# Side-chain edits in a minibinder against Csx3

The target was the bacterial CRISPR-associated protein Csx3.

Target sequence: MITFNATTADTYTLIHFEIEGGVCSPGDLENLQPPKVDSSKGVVLSGRGPVWLYGCLLHHYHPAAWAATRDDRHGRDGRPAAVVVMSHAKAVKSGQVILMDKDNLEKE

Starting binder sequence: SKEERLLKSLKKVKKEFKDPKMGKKFRSIKKKVLKKVDDKELKNEIRLVFMIFASEKGESGSSPLSDKDLDELFKDLEEEIKEWYASQ

Predicted complex (target, then binder):
């Protein structure tokens, strides 16, 4: 079972997912119900999971202003980072690194 | 034009924050700049300029900006505004 937590920041919604038992199968996509988001904002995806789940979620959130995936290897100053992978906005481009709000760390 | 008036307004905001008596707090600058913008879509683009700037500098919203950082921020804001209007 895949569950979601949505946390709103100024410029994005943080979507954190958890996989019960740490294992999921492709069949789990059939009943996937990711949270609705404000499409005028970006989406940051967070969670331990397979590449194909991230692909599905990125496709689902394609209408958002931009989308990024959390990658703590690019974090600094005690803030986790996310890499922008898709953008409809002029001010942010694929490949840019953003720093996430510290308050969102407790809600992963 | 709307673009020219907005750019002029931002120059005045920058000048206000150049005053040594003013705190150059990132959040205060962001609030003042956003109040000058009427267009919701442009407002959202400007919020992203602030987000990217903060990410590059590693600054929290409570830290005062240097004069150099203030100049860089307003250069980035003016460039984004010009590009946004050019695409309309």
């Amino acid at each position: 079972m895949i569950t979601f937590n949505a946390t709103t920041a100024d410029t994005y919604t943080l979507i954190h997912f958890e996989i019960e038992g740490g294992v999921c199968s492709p069949g789990d996509l059939e009943n996937l119900q990711p949270p609705k988001v404000d499409s005028s904002k970006g989406v940051v995806l967070s969670g331990r999971g397979p590449v194909w789940l991230y692909g599905c979620l990125l496709h689902h959130y394609h209408p958002a202003a931009w989308a990024a995936t959390r990658d703590d290897r690019h974090g600094r100053d005690g803030r986790p980072a996310a890499v922008v992978v898709m953008s409809h906005a002029k001010a942010v481009k694929s490949g840019q690194v953003i720093l996430m709000d510290k308050d969102n760390l407790e809600k992963e | 034009s709307k673009e020219e008036r907005l750019l002029k307004s931002l120059k005045k905001v920058k000048k206000e924050f150049k005053d040594p008596k003013m705190g150059k707090k990132f959040r205060s600058i962001k609030k003042k700049v956003l109040k000058k913008v009427d267009d919701k879509e442009l407002k959202n683009e400007i919020r992203l300029v602030f987000m990217i700037f903060a990410s590059e500098k590693g600054e929290s919203g409570s830290s005062p900006l240097s004069d150099k950082d203030l100049d860089e921020l307003f250069k980035d804001l003016e460039e984004e505004i010009k590009e946004w209007y050019a695409s309309q």

All structures and binding effects described here were computed, so they are plausible estimates and not measurements.

## 1. Leu48 to Asn

Under Leu48 to Asn, predicted affinity for the target went up. In binder helix 3, the leucine had rested against target Thr11, Trp66 and Ala91. The asparagine instead formed a hydrogen bond with Trp66 and lay against target Val92. A short amide with a well-placed partner apparently suited this site better than a purely nonpolar group. This variant became the parent sequence.

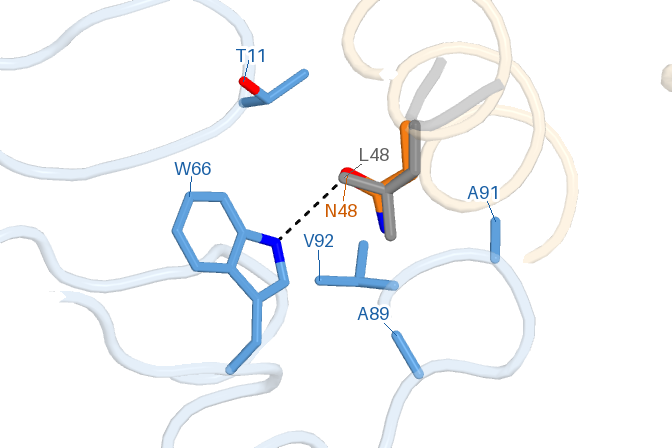
Leu48 to Asn, with the old side chain in gray, the new one in orange, and target Thr11, Trp66, Ala89, Ala91 and Val92 in blue. Each close-up shows one of several predicted models, with close polar atoms joined by dashes; only those that persist from model to model count as bonds in the text.

## 2. Ser60 to Thr

The computed outcome of Ser60 to Thr was no real change in binding. Neither residue made lasting contact with the target from this binder loop, so the added methyl group probably had nothing to engage. The edit was not kept.

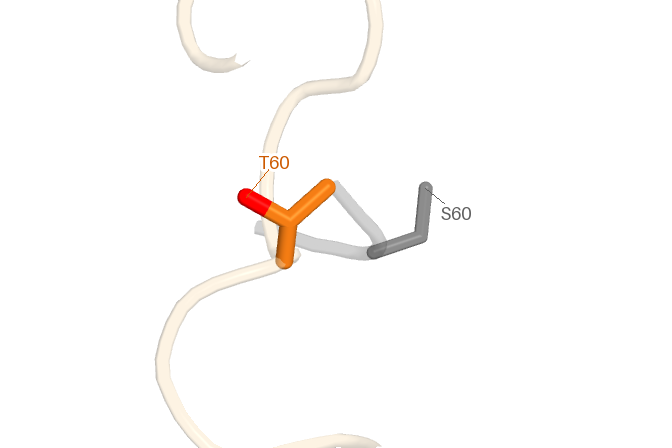
Ser60 to Thr, with no target residue near enough to be drawn.

## 3. Met51 to Ile, Glu80 to Asp and Glu83 to Thr

Versus the parent sequence, the variant with Met51 to Ile, Glu80 to Asp and Glu83 to Thr was predicted to be the weaker binder. In helix 3, Met51 had lain against target Thr11, Trp66 and Ile98, whereas isoleucine met Thr11 and Tyr12. In helix 4, Asp80 gained a salt bridge to target Lys90, while Thr83 lost a faint contact with it.

The binder also shifted, gaining contacts with target Asp10, Asp38 and Ser40 and losing one with Ala89. Loss of the methionine's reach may have mattered, but the edits were not separated, and none was kept.

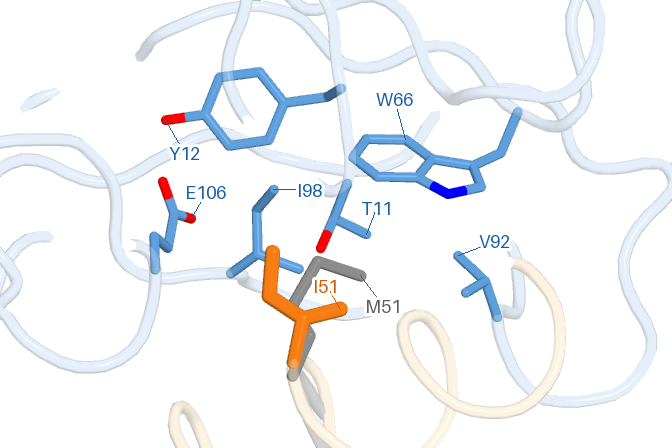
Met51 to Ile, with target residues including Thr11, Tyr12, Trp66 and Ile98.

## 4. Glu59 to Asp

Under Glu59 to Asp, modelled affinity held steady. The glutamate, in a binder loop, had only grazed target Arg79. The aspartate settled against target Asp77 and made a backbone hydrogen bond with it, a benefit perhaps offset by bringing like charges together. The parent sequence stayed as it was.

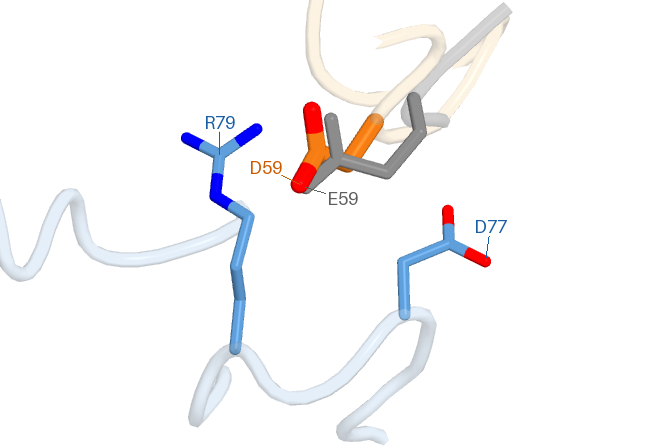
Glu59 to Asp, beside target Asp77 and Arg79.

## 5. Met51 to Asn

The predicted outcome of Met51 to Asn was a large loss of binding. The variant could not be placed reliably on the target, so its contacts were unknown. A short, polar amide probably could not replace the long, flexible methionine on the largely nonpolar surface of target Thr11, Trp66 and Ile98. Met51 was retained.

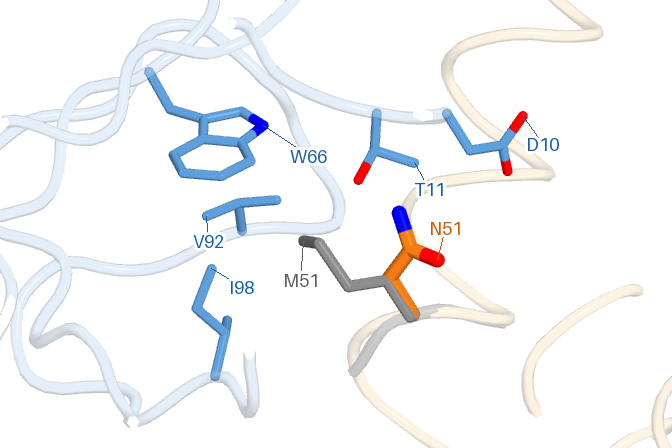
Met51 to Asn, laid onto the parent's pose near target Thr11, Trp66 and Ile98.

## 6. Ile52 to Phe

Compared with the parent sequence, the Ile52 to Phe variant was expected to bind far more weakly. From helix 3, the isoleucine had touched target Gln96, and the phenylalanine reached Val92 and Ile98 as well. However, the hydrogen bond between binder Asn48 and target Trp66 disappeared. The ring may have crowded this neighboring interaction at a cost greater than its extra packing repaid. The edit was discarded.

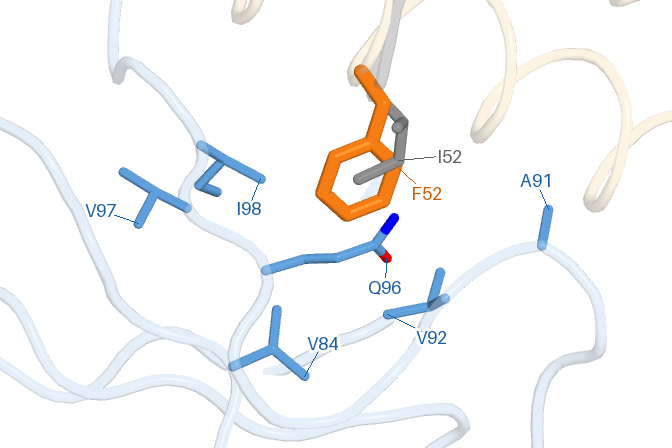
Ile52 to Phe, with target residues including Val92, Gln96 and Ile98.

## 7. Asn44 to Trp, Glu45 to Leu and Glu59 to Asp

Under Asn44 to Trp, Glu45 to Leu and Glu59 to Asp, predicted affinity fell sharply, and no trustworthy bound arrangement emerged. In helix 3, Asn44 had formed a hydrogen bond with target Ser40, and Glu45 with the backbone of target Lys90 and Ala91. Because the loop edit had been neutral alone, suspicion fell on the hydrophobic replacements of these polar residues, though neither could be singled out. None of the edits was kept.

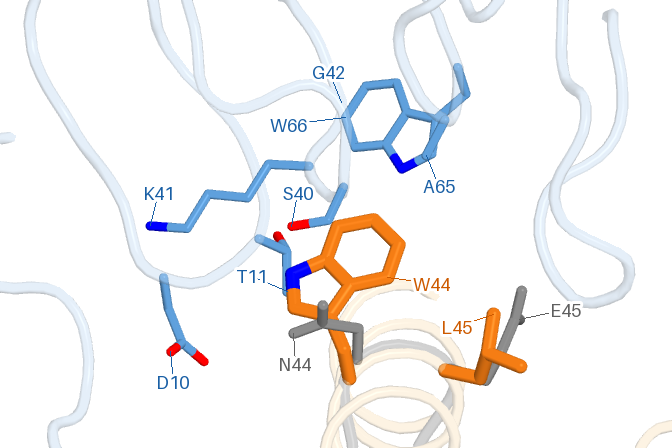
Asn44 to Trp and Glu45 to Leu, with target residues including Thr11, Ser40 and Trp66.

## 8. Glu59 to Leu

The modelled outcome of Glu59 to Leu was a gain in binding. A glancing contact between this binder loop position and target Arg79 became a backbone hydrogen bond. A leucine side chain cannot make such a bond, so the contacts did not fully explain the gain. Since aspartate had brought no benefit, exchanging an acid for a nonpolar group may have been what counted. This variant became the parent sequence.

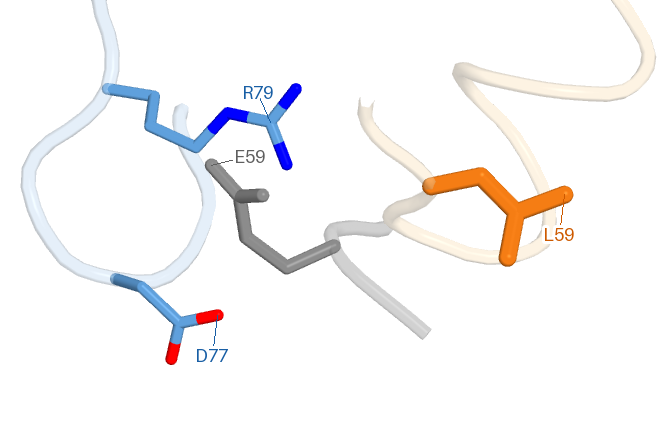
Glu59 to Leu, beside target Asp77 and Arg79.

## 9. Asn48 to Gln

Against the parent sequence, the Asn48 to Gln variant was predicted to bind more weakly. The glutamine still touched target Val92 but made no hydrogen bond to Trp66. Binder Asn44 also lost its bond to target Ser40, although binder Ile52 gained contact with Val92. The extra methylene probably carried the amide out of position, and Asn48 was retained.

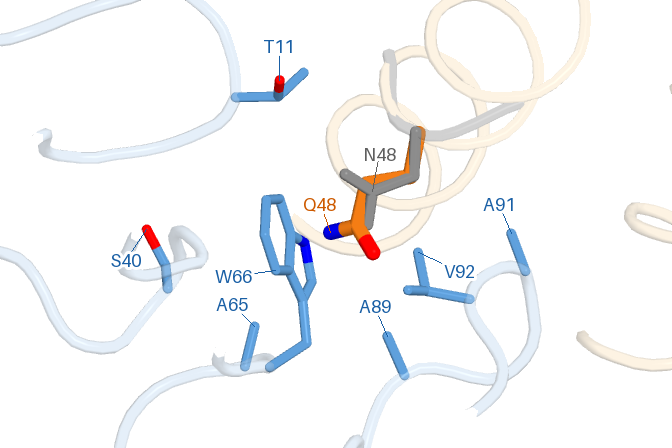
Asn48 to Gln, with target residues including Ser40, Trp66 and Val92.

## 10. Ser60 to Thr

Under Ser60 to Thr, now next to binder Leu59, computed affinity stayed level. The serine had skimmed target Arg79 and Asp103, and the threonine sat more closely against Asp103. This modest loop contact seemed to add little, and the edit was not kept.

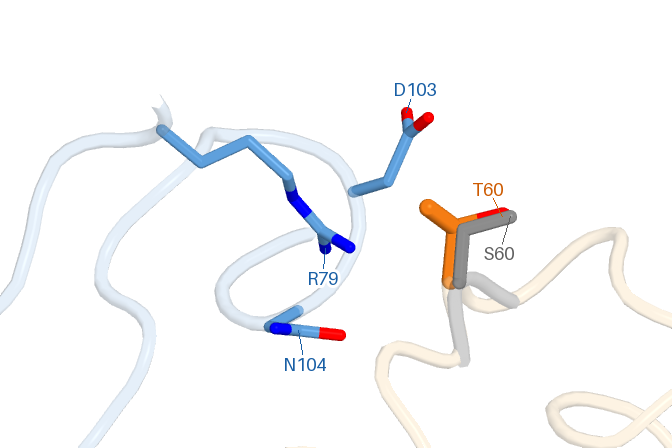
Ser60 to Thr, near target Arg79, Asp103 and Asn104.

## 11. Phe26 to Tyr

The predicted result of Phe26 to Tyr was essentially unchanged binding. In binder helix 2, the phenylalanine had leaned on target Leu105, while the tyrosine made no persistent contact. That interaction therefore appeared dispensable. The parent sequence was retained.

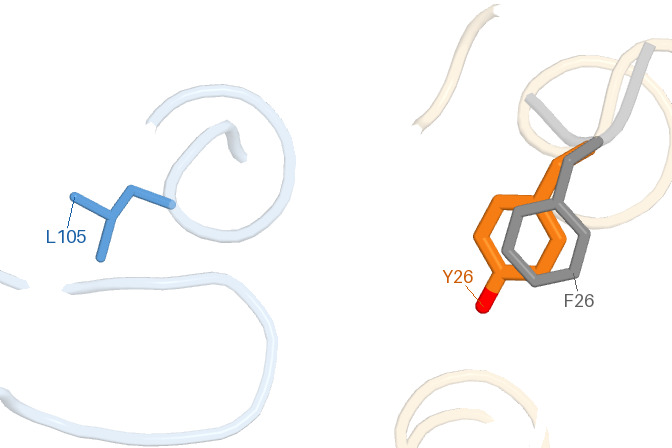
Phe26 to Tyr, near target Leu105.

## 12. Phe26 to Asn, Glu56 to Phe and Glu80 to Lys

Versus the parent sequence, the variant with Phe26 to Asn, Glu56 to Phe and Glu80 to Lys was predicted to be a far weaker binder, and its position on the target was uncertain. Previously, Phe26 had touched target Leu105, Glu56 in helix 3 had made a backbone hydrogen bond with target Arg76, and Glu80 had brushed target Lys90 and Ala91.

Removing acids near basic target residues could have hurt, as could losing an aromatic ring that perhaps supported the binder's fold. The causes could not be separated, and all the edits were dropped.

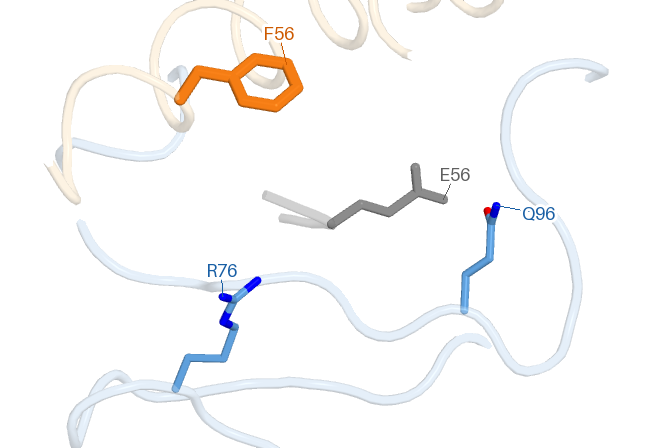
Glu56 to Phe, laid onto the parent's pose near target Arg76 and Gln96.

## 13. Glu80 to Arg

Under Glu80 to Arg, predicted affinity held steady. From helix 4, the arginine lay against target Lys90 and Ala91, which the glutamate had hardly reached, and binder Glu45 gained a hydrogen bond to the Lys90 backbone. A positive charge beside the lysine may have cancelled the benefit of closer packing. The edit was not carried forward.

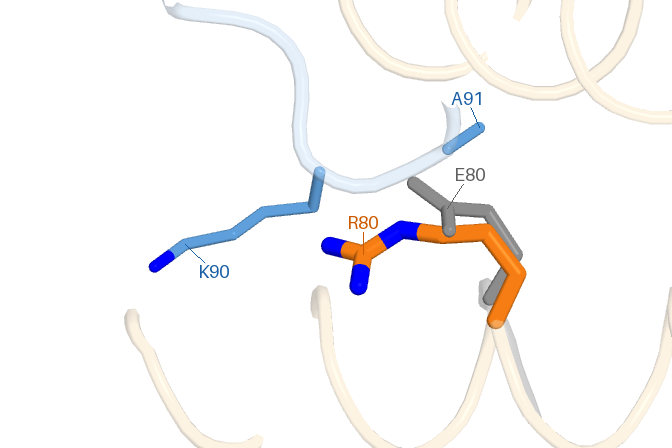
Glu80 to Arg, beside target Lys90 and Ala91.

## 14. Glu83 to Gln

The computed outcome of Glu83 to Gln was no appreciable change in binding. Both side chains made only marginal contact with target Lys90 from helix 4, suggesting that the negative charge contributed little here. Glu83 stayed in the parent sequence.

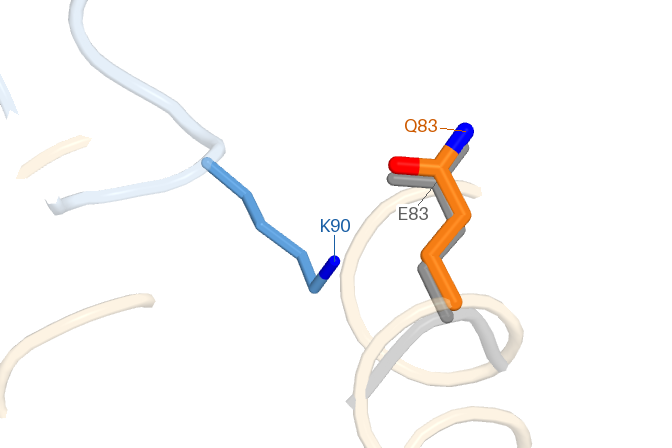
Glu83 to Gln, near target Lys90.

## 15. Arg47 to Lys

The Arg47 to Lys variant was expected to bind about as well as the parent sequence. In helix 3, the arginine had formed salt bridges with target Asp10 and Glu108. The lysine kept only the Asp10 pairing, and binder Asn44 lost its hydrogen bond to target Ser40. A positive charge near Asp10 seemed sufficient, but the edit was not adopted.

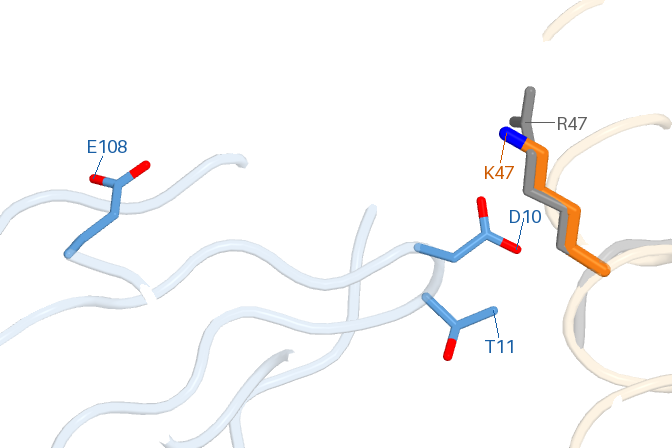
Arg47 to Lys, with target Asp10, Thr11 and Glu108.

## 16. Lys31 to Glu

Under Lys31 to Glu, modelled affinity scarcely moved. The lysine in helix 2 had just reached target Glu108, and the glutamate found no stable partner. The position was probably too peripheral for charge reversal to matter, and the parent sequence was unchanged.

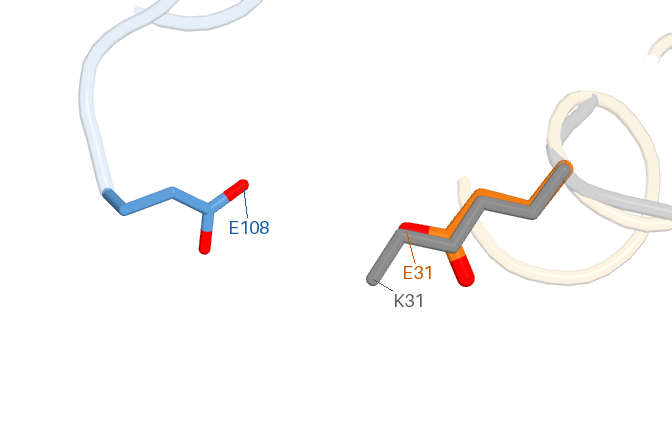
Lys31 to Glu, near target Glu108.

## 17. Ser60 to Thr, Gly61 to Ala and Glu80 to Leu

The predicted outcome of Ser60 to Thr, Gly61 to Ala and Glu80 to Leu was a gain in binding. The loop residues still touched the target only lightly, trading its Asp103 for Asn104. Leu80 nestled against target Lys90 and Ala91, binder Glu45 and Glu83 closed in on Lys90, and Glu45 gained a hydrogen bond to its backbone.

Leucine may have covered the lysine's hydrocarbon stem without the like charge that arginine had brought, while alanine may have stiffened the loop. Threonine had been neutral alone, but neither of the other edits was isolated. All three entered the parent sequence.

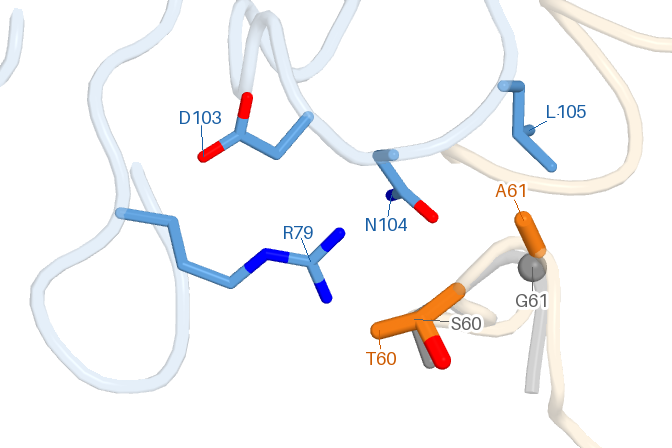
Ser60 to Thr and Gly61 to Ala, near target Arg79, Asp103, Asn104 and Leu105.

## 18. Lys18 to Ser, Thr60 to Asp and Ala61 to Gly

Versus the parent sequence, the variant with Lys18 to Ser, Thr60 to Asp and Ala61 to Gly was predicted to be an equally good binder. Position 18 in helix 1 had no lasting target contact in either form, and the loop residues remained loosely associated with target Arg79 and the stretch from Asp103 to Leu105. This tolerance pointed indirectly to Leu80 as the source of the preceding gain. The edits were not kept.

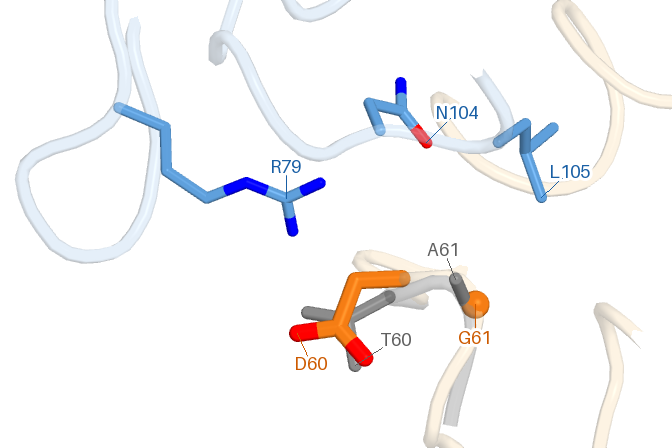
Thr60 to Asp and Ala61 to Gly, near target Arg79, Asn104 and Leu105.

## 19. Leu59 to Phe

Under Leu59 to Phe, computed affinity remained about the same. Backbone hydrogen bonds from this loop position to target Arg79 and Asn104 gave way to slight contacts. Those bonds thus seemed less important than having a nonpolar residue in place of an acid. Leu59 was retained.

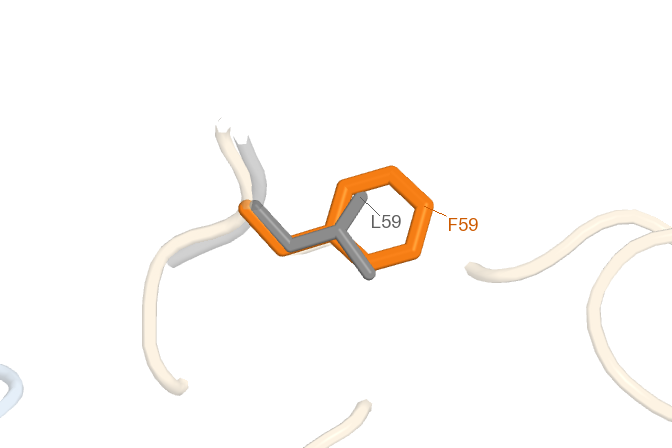
Leu59 to Phe, with no target residue near enough to be drawn.

## The final design and what Csx3 wants from a binder

The best design was variant 17, predicted to bind far better than the start. It carried Leu48 to Asn, Glu59 to Leu, Ser60 to Thr, Gly61 to Ala and Glu80 to Leu, and its interface was modelled with confidence.

Final binder sequence: SKEERLLKSLKKVKKEFKDPKMGKKFRSIKKKVLKKVDDKELKNEIRNVFMIFASEKGLTASSPLSDKDLDELFKDLEELIKEWYASQ

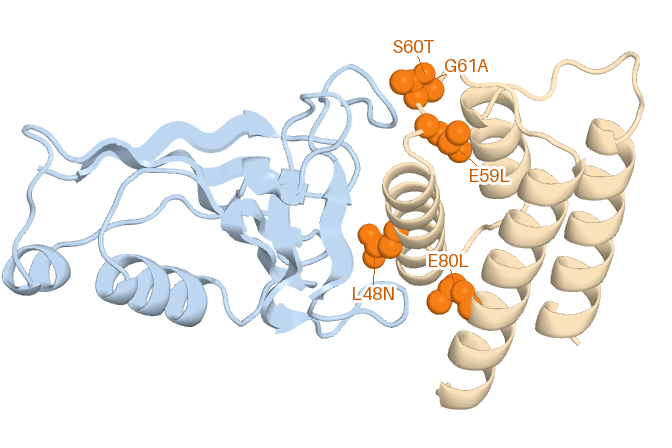
The whole final complex, with the target in pale blue, the binder in pale orange and the side chains that differ from the start as orange spheres.

The predictions favored an interface carried by binder helix 3. Its center called for a short amide at position 48 to bond with target Trp66, methionine at 51 to span target Thr11, Trp66 and Ile98, and a compact isoleucine at 52 against target Gln96. Around them, binder Glu45 and Ser55 bonded to the target backbone, and residues 56 to 59 made backbone hydrogen bonds with target Arg76 and Arg79. Binder Lys30 and Arg47 paired with target Asp10, with lysine serving equally well at 47.

Further out, the predictions favored a nonpolar residue at binder position 59 and, less certainly, leucine at 80 against target Lys90, which binder Glu83, Trp84 and Ser87 also contacted. Binder positions 18, 31, 60 and 61 tolerated the edits tried. The predictions argued against a longer amide at 48, a short polar residue at 51, an aromatic ring at 52, and hydrophobic replacement of Asn44 and Glu45 together.